# Reading the interface of a minibinder for ApaG

The target is the protein ApaG from Sphingosinicellaceae, and the binder is a helical minibinder of 76 residues.

Target sequence: MPGLFSAVATTEGISVRVQPRYAADQSDPANGHWVWHYHIRVENGSGMEVQLIDRHWIITDGHGVRKDVMGEGVVGEQPVIAPGGSYDYVSGCPLATPMGYMVGRFGMVDGGGRRFEVAIPGFDLLSPDAKGAAN

Starting design: MSIVEKLKEEAYELLKKALDESERNGASLMTAFLRILEKLFERYGGYFSYEDIQDILFSIFYIVREELEEERRRKQ

Modelled complex:
């Protein structure tokens, strides 16, 4: 589904767009399980080929507990993105709270072999339980 | 076939079976997802972290859901 992206960040001509969606069918709030899917689009407006090498997420739950998630690639891939090209993927985030927050970075290599980091914009993870609790 | 491709293929088959079961009899998708994640970590934890397997499994889950929805539309 072409999505509305709720957050965007641009670093050295590389734009990262994010759209989270609460996954009610994978969630089980009665047992303390909340799941969001998030759609990422990485757009290469830099004029050079780039390759995504690794990821680093900082995830904060509704209790303020922070967790770092680091790994090679995304969804088992280290995509090479041509100038003017883009790469899309979907993954997910489980929390033990009905709300949280994610922000991160992608490690990249450009066509000249230079390593650099690209910001992933921060975004809220909100479930219907979190919005209802405000009353 | 690379080890990551083997992981993805196994994840796909397990998740497709779980989604078919859920549609047929209402079996819990959350329970199936967690069981599959533990099984895949048992098999592939020597090659991939728990978090990498989870990252992949969420992606495959989304793909399988999309394919099943496409099949339903084409049958109508």
């Amino acid at each position: 589904m072409p999505g509305l992206f709720s957050a965007v960040a641009t670093t050295e001509g590389i734009s990262v767009r994010v759209q989270p969606r609460y996954a009610a069918d994978q969630s089980d709030p009665a047992n303390g399980h909340w799941v969001w899917h998030y759609h990422i689009r990485v757009e290469n407006g830099s004029g050079m080929e780039v390759q995504l090498i690794d990821r680093h997420w900082i995830i904060t739950d509704g209790h303020g507990v922070r967790k770092d998630v680091m790994g090679e690639g995304v969804v088992g891939e280290q995509p090479v993105i041509a100038p003017g090209g883009s790469y899309d993927y979907v993954s997910g985030c489980p929390l033990a709270t009905p709300m949280g927050y994610m922000v991160g970075r992608f490690g990249m290599v450009d066509g000249g072999g230079r390593r650099f980091e690209v910001a992933i914009p921060g975004f809220d993870l909100l479930s219907p339980d979190a919005k209802g609790a405000a009353n | 076939m690379s080890i990551v491709e083997k992981l993805k293929e196994e994840a796909y088959e397990l998740l497709k079976k779980a989604l078919d079961e859920s549609e047929r009899n209402g079996a819990s998708l959350m329970t199936a997802f967690l069981r599959i994640l533990e099984k895949l970590f048992e098999r592939y934890g020597g090659y991939f972290s728990y978090e990498d397997i989870q990252d992949i499994l969420f992606s495959i889950f989304y793909i399988v859901r999309e394919e099943l929805e496409e099949e339903r539309r084409r049958k109508q």

All structures and binding outcomes here are computed, not measured.

The binder's third helix supplies most of the interface. Its F58 rests on target Q26, V35, S91, G92 and P94, its D52 and D55 form salt bridges with target R55, and its I56 lies against the target loop at V75 and G76. The first helix meets that loop through V4 and K8, while the second reaches target D28 and H33 through M30.

Each variant is compared with the baseline, the best design so far.

## M30Y and D55E

Problem: Binder M30 packs against target D28 and H33. Binder D55 pairs with target R55 and hydrogen-bonds to V75 and S91. Judge the M30Y, D55E variant: does predicted binding drop?

Solution: No, it climbs sharply, and both edits enter the baseline. Y30 leaves target D28 but adds a hydrogen bond to H33. The longer E55 keeps the salt bridge and reaches target V74, though its side chain no longer bonds to S91. Either edit could account for the gain.

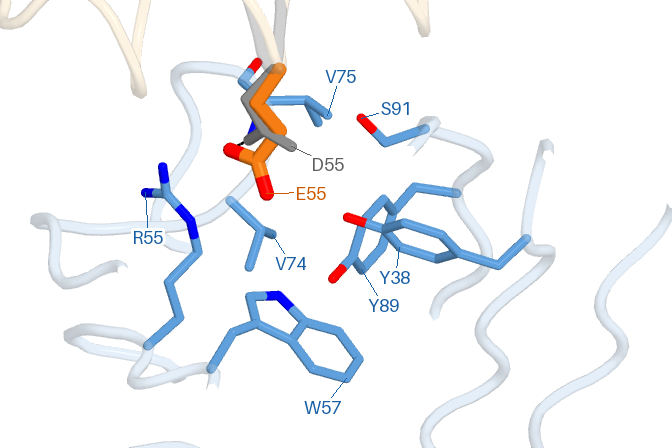
D55E near target R55, V74, V75 and S91, with the old side chain gray, the new one orange and target residues blue. Throughout, dashed lines are the polar contacts of just the one model drawn; the text follows the consensus of the predictions, so the two can differ.

## F48Y

Problem: Binder F48 lies in a loop, without steady target contact. Explain whether F48Y gains or loses predicted affinity.

Solution: It gains a great deal, and Y48 is carried forward. The tyrosine makes no steady target contact either, so the contacts leave this gain unexplained.

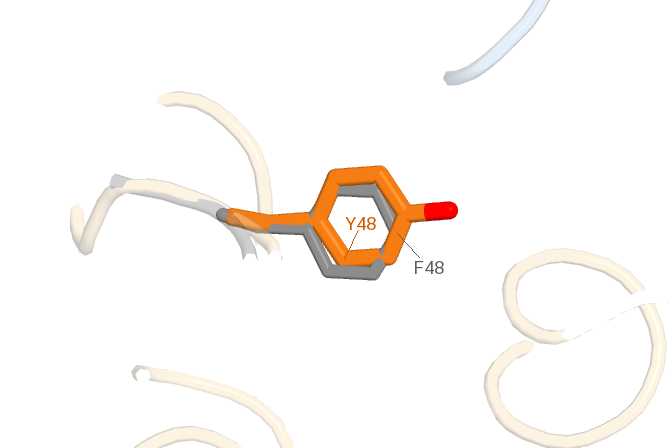
F48Y, with no target residue close enough to draw.

## V4Q

Problem: Binder V4, in the first helix, packs against target G76. Does V4Q disrupt the modelled association?

Solution: Yes, severely, so V4 stays. Q4 still touches G76 and even hydrogen-bonds to its backbone. A compact nonpolar group probably suits this glycine better than an amide, which must shed water to bind.

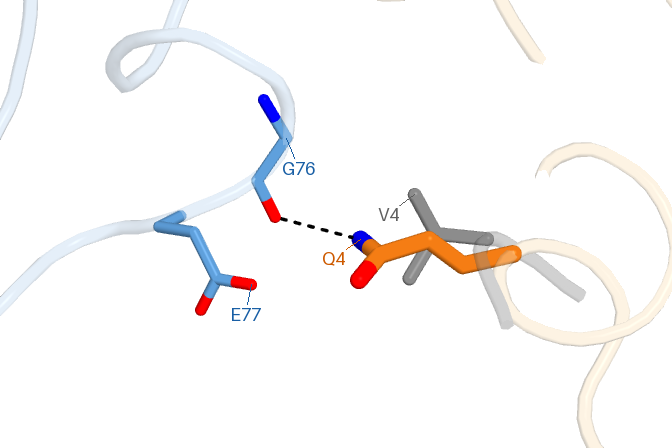
V4Q beside target G76 and E77.

## F33L and F58W

Problem: Binder F33, in the second helix, only grazes target Q26, while binder F58 fills the patch around V35 and P94. Rank F33L with F58W against the baseline: which is predicted to bind more strongly?

Solution: The baseline, by far. W58 keeps the same neighbours, and L33 has no steady contact. Binder Y30 gains target V35, but binder F61 loses H37. The larger ring may crowd the patch, though the edits' effects cannot be separated.

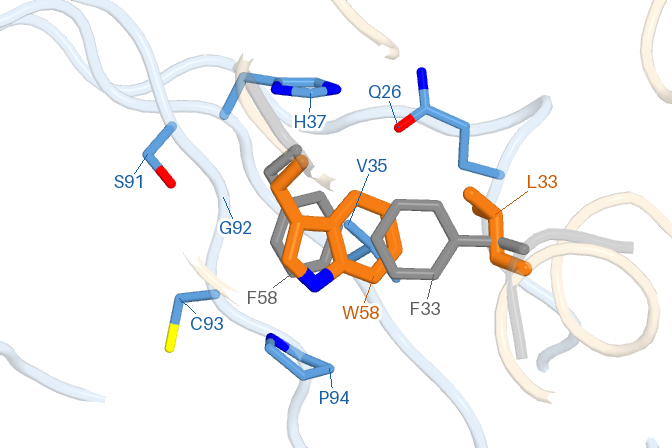
F58W and F33L, with target Q26, V35, H37 and P94.

## S59N

Problem: Binder S59, in the third helix, touches target V75 and hydrogen-bonds to the V90 backbone. In predicted binding, is S59N an improvement or a regression?

Solution: Neither; it performs on par, and S59 stays. N59 keeps both interactions, suggesting that an amide can stand in for the hydroxyl. Elsewhere, binder E51 gains a salt bridge to target K67.

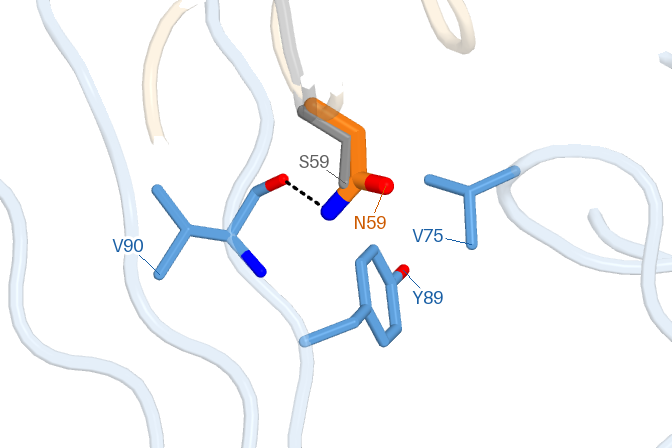
S59N near target V75, Y89 and V90.

## Y30W and E55Q

Problem: Binder Y30 hydrogen-bonds to target H33, and binder E55 pairs with target R55. Evaluate the effect of Y30W with E55Q on predicted affinity.

Solution: There is no discernible effect, and the baseline stands. W30 keeps the H33 bond and spreads onto target V35 and P94. Q55 loses the salt bridge but retains its packing and backbone bonds. Either that bridge is dispensable or the tryptophan compensates.

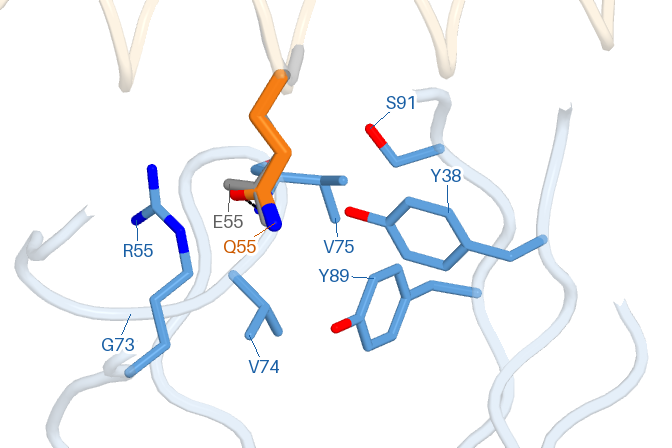
E55Q among target R55, V74, V75 and S91.

## S2T

Problem: Binder S2 precedes the first helix and has no steady target contact. Judge S2T: does computed binding drop?

Solution: No, it holds steady, and S2 is retained. T2 also stays clear of the target, so its extra methyl group probably matters little.

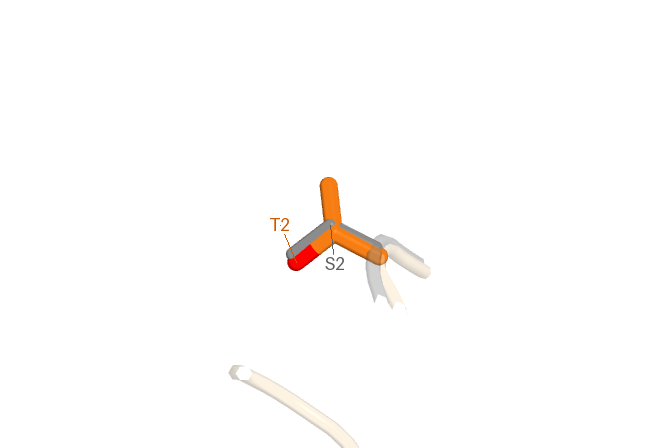
S2T, with no target residue within drawing range.

## V4N and Q54K

Problem: Binder V4 rests on target G76, and binder Q54, in the third helix, on P94. Explain whether V4N with Q54K gains or loses predicted affinity.

Solution: It loses heavily and is set aside. N4 trades packing on G76 for a backbone hydrogen bond, while K54 leaves P94 and brings positive charge near target K67. Lost packing and repulsion could both contribute.

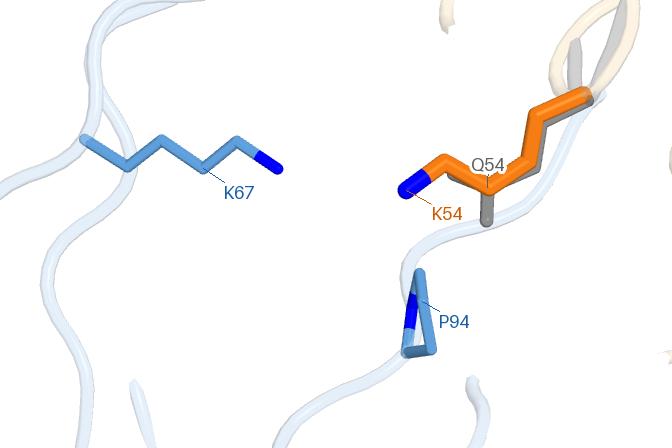
Q54K near target K67 and P94.

## Q54E and S59E

Problem: Binder Q54 touches target P94, and binder S59 bonds to the target's V90 backbone. Does Q54E with S59E disrupt the modelled association?

Solution: Yes, severely, and neither edit is kept. The complex cannot be placed reliably, so the new contacts are unknown. One possible cause is that a charged glutamate cannot donate a hydrogen bond as serine can, but Q54E may also contribute.

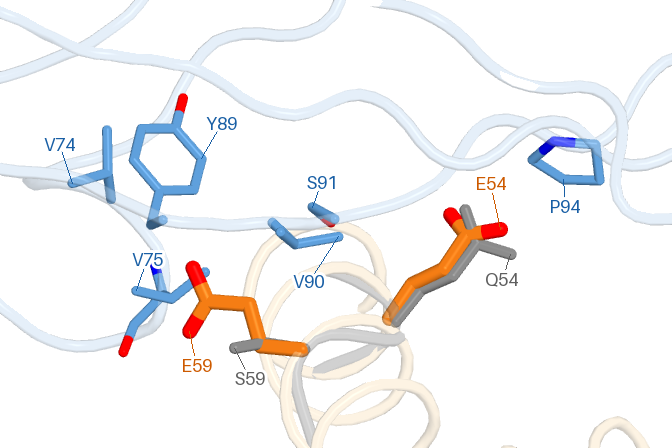
S59E and Q54E laid onto the baseline's pose, near target V75, V90 and P94.

## E51D

Problem: Binder E51, early in the third helix, packs against target V69. Rank E51D against the baseline for predicted binding.

Solution: They look equivalent, so E51 remains. D51 keeps V69 and forms a salt bridge with target K67, a pairing that apparently adds little.

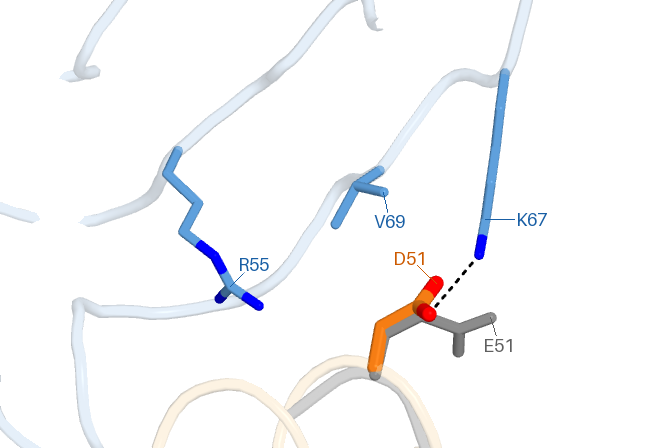
E51D near target R55, K67 and V69.

## E55K and F61L

Problem: Binder E55 pairs with target R55, and binder F61 packs against Q26 and H37. In predicted binding, is E55K with F61L an improvement or a regression?

Solution: A large regression, leaving the baseline unchanged. No dependable binding arrangement emerges. Lysine would face the like charge of target R55, and leucine removes an aromatic face; either could be responsible.

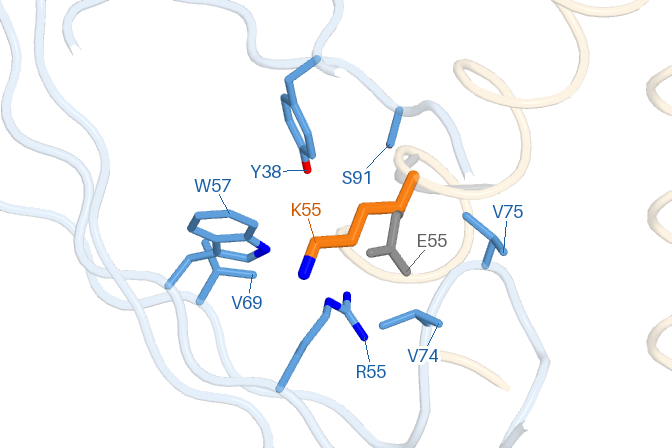
E55K laid onto the baseline's pose, near target R55, V74 and V75.

## F58Y

Problem: Binder F58 sits among target Q26, V35, S91, G92 and P94. Evaluate the effect of F58Y on predicted affinity.

Solution: Affinity decreases steeply, so F58 stays. Y58 touches the same residues, while binder V4 loses target G76 and binder E51 pairs with K67. The patch may fit phenylalanine too closely to accept an added hydroxyl, consistent with the F58W variant.

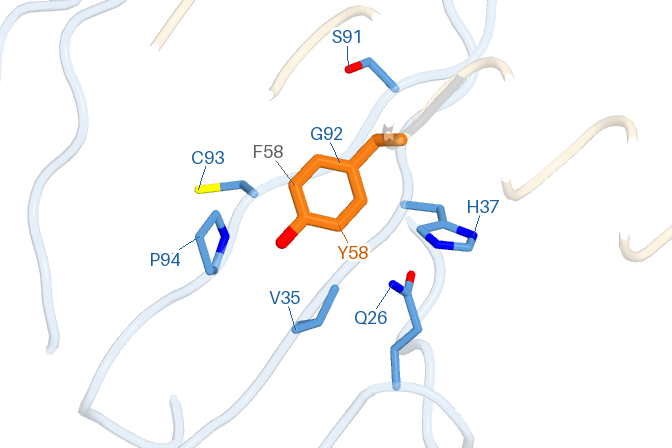
F58Y among target Q26, V35, S91, G92 and P94.

## D52N

Problem: Binder D52, in the third helix, forms a salt bridge with target R55. Judge D52N: does predicted binding drop?

Solution: Yes, it drops sharply, and D52 is retained. N52 still hydrogen-bonds to the arginine. Since the two side chains are nearly the same size, losing the charge pairing is the likely cause.

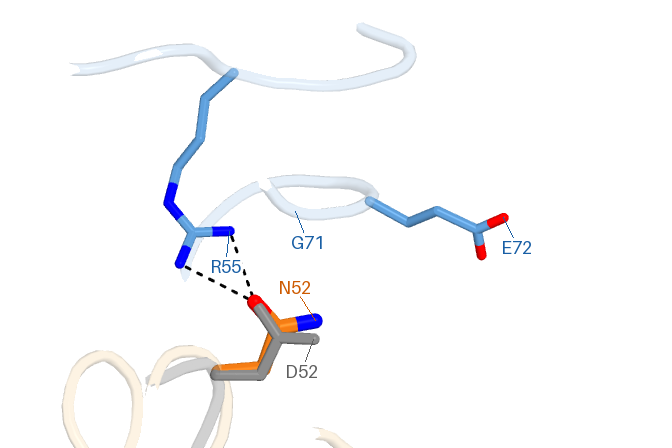
D52N near target R55, G71 and E72.

## E51W and R65E

Problem: Binder E51 touches target V69. Binder R65, further along the same helix, pairs with target D25 and hydrogen-bonds to H37. Explain whether E51W with R65E gains or loses predicted affinity.

Solution: Neither; affinity is conserved and the baseline stands. W51 covers target K67 and V69, while E65 loses both arginine interactions and sits near the like-charged D25. Binder F58 gains target H37, and binder S59 loses its V90 bond. Both edited positions may be tolerant, or the effects may cancel.

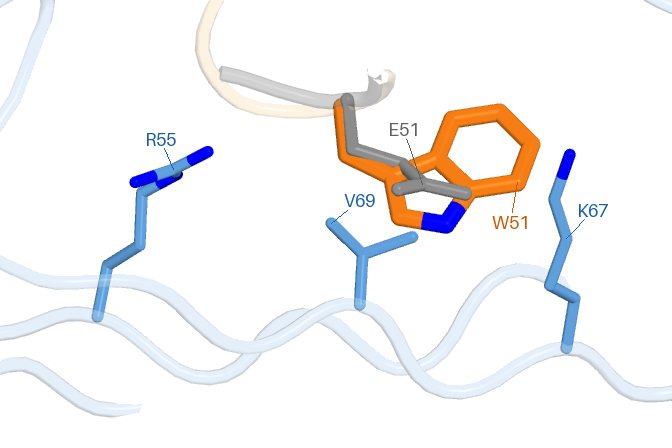
E51W near target R55, K67 and V69.

## Y62W and R65N

Problem: Binder Y62, in the third helix, packs against target V90, and binder R65 engages D25 and H37. Does Y62W with R65N disrupt the modelled association?

Solution: No, association is essentially unaffected, and the baseline is kept. W62 holds V90 and adds target H37, while N65 only brushes D25. The arginine again seems replaceable, although added aromatic packing could mask a cost.

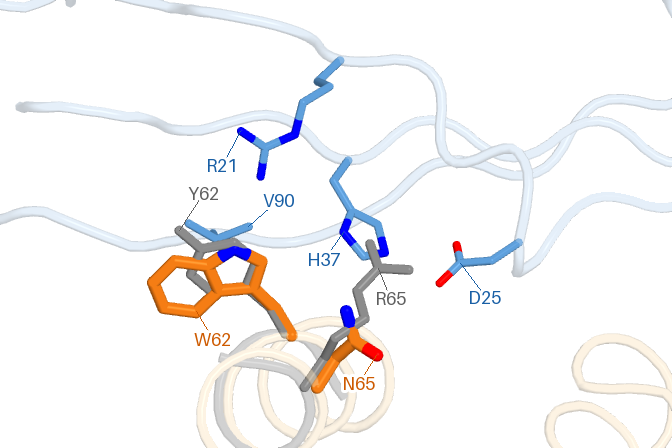
Y62W and R65N near target D25, H37 and V90.

## Y30F and S59T

Problem: Binder Y30 hydrogen-bonds to target H33, and binder S59 to the V90 backbone. Rank Y30F with S59T against the baseline for predicted binding.

Solution: The baseline is far stronger and stays. The variant's placement is too uncertain to assign contacts. Phenylalanine lacks the tyrosine hydroxyl and threonine adds a branch near the helix backbone, so either edit might interfere.

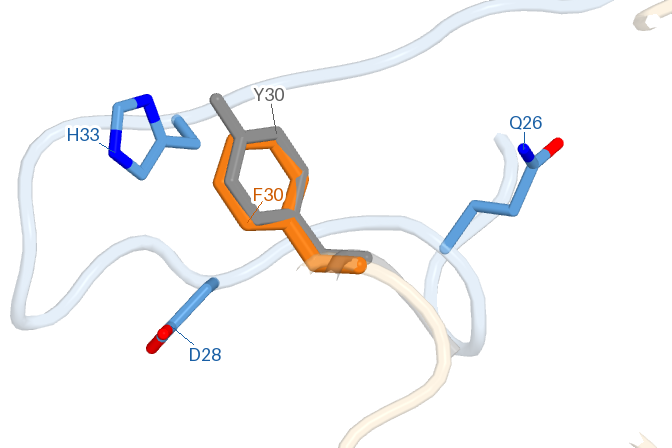
Y30F near target Q26, D28 and H33.

## Y30F

Problem: Binder Y30 both packs against and hydrogen-bonds to target H33. In predicted binding, is Y30F alone an improvement or a regression?

Solution: A large regression, so Y30 remains. F30 packs against target H33 and V35 but cannot make the hydrogen bond. Tyrosine and tryptophan both make it, suggesting that this bond matters. Y30F thus suffices for a large loss, leaving the role of S59T unresolved.

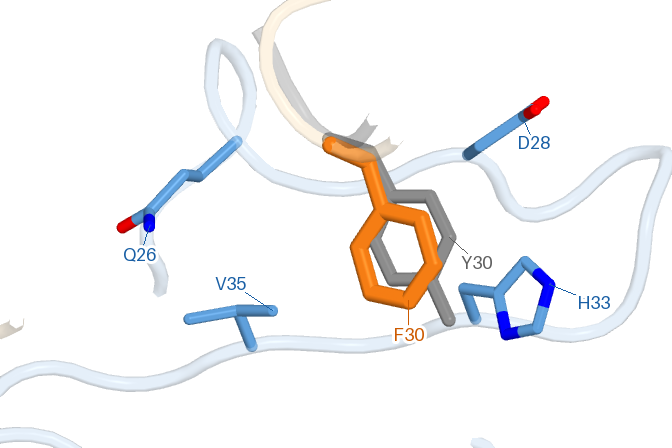
Y30F near target Q26, D28, H33 and V35.

## F33Y

Problem: Binder F33 makes only glancing contact with target Q26. Evaluate the effect of F33Y on predicted affinity.

Solution: Affinity decreases greatly, and F33 stays. Y33 just brushes target P94. Binder Q54, F58 and F61 lose target P94, Q26 and H37 respectively, while binder Y30, Y62 and R65 gain packing. This reshuffling suggests that F33 helps position the contact residues.

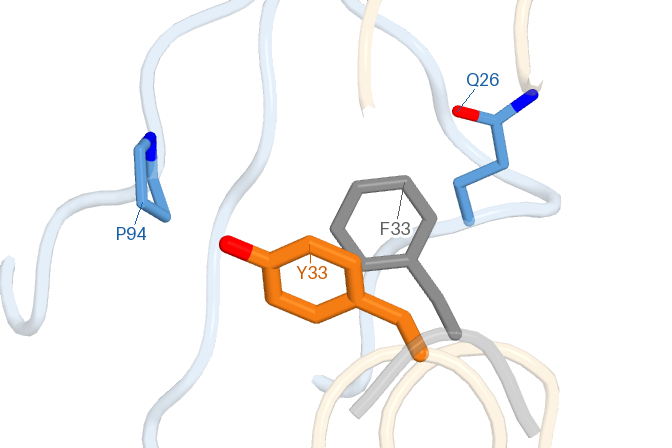
F33Y near target Q26 and P94.

## D52E

Problem: Binder D52 pairs with target R55. Judge D52E: does predicted binding drop?

Solution: Yes, steeply, so D52 is kept. E52 loses the salt bridge and only skims target R55, G71 and E72. Binder E55 also stops packing against the arginine, while binder E51 pairs with target K67. Together with D52N, this suggests a need for both aspartate's charge and its short reach.

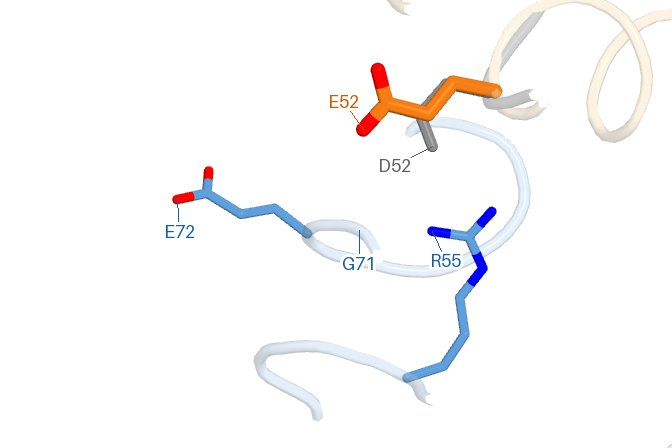
D52E beside target R55, G71 and E72.

## The final design

The best design overall carries M30Y, F48Y and D55E. It is predicted to bind far better than the starting design, and its interface is modelled with confidence.

Final sequence: MSIVEKLKEEAYELLKKALDESERNGASLYTAFLRILEKLFERYGGYYSYEDIQEILFSIFYIVREELEEERRRKQ

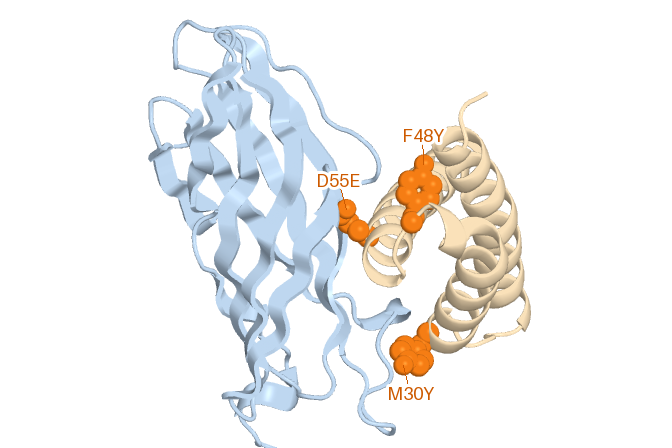
The whole final complex, with the target pale blue, the binder pale orange and side chains that differ from the start as orange spheres.

## What ApaG wants from a binder

The predictions favor phenylalanine at binder position 58, on the patch around target V35 and P94, and aspartate at 52, paired with target R55. At 30 they favor an aromatic side chain that can hydrogen-bond to target H33, and at 4 a compact nonpolar one against target G76. Binder position 55 works with glutamate, or with glutamine alongside W30, and 59 accepts serine or asparagine bonding to the target's V90 backbone. Binder F33 and Y48 are also favored despite little or no direct contact.

Binder positions 2, 51, 62 and 65 appear more permissive, although 62 and 65 are edited only in pairs. Binder K8 and I56 contact the target loop around V75 but remain untested.

The predictions argue against tyrosine at binder 33 or 58, phenylalanine at 30, glutamine at 4, and neutralizing or lengthening D52. Lysine facing target R55 or K67, and glutamate at binder 54 or 59, are suspect on the weaker evidence of paired edits.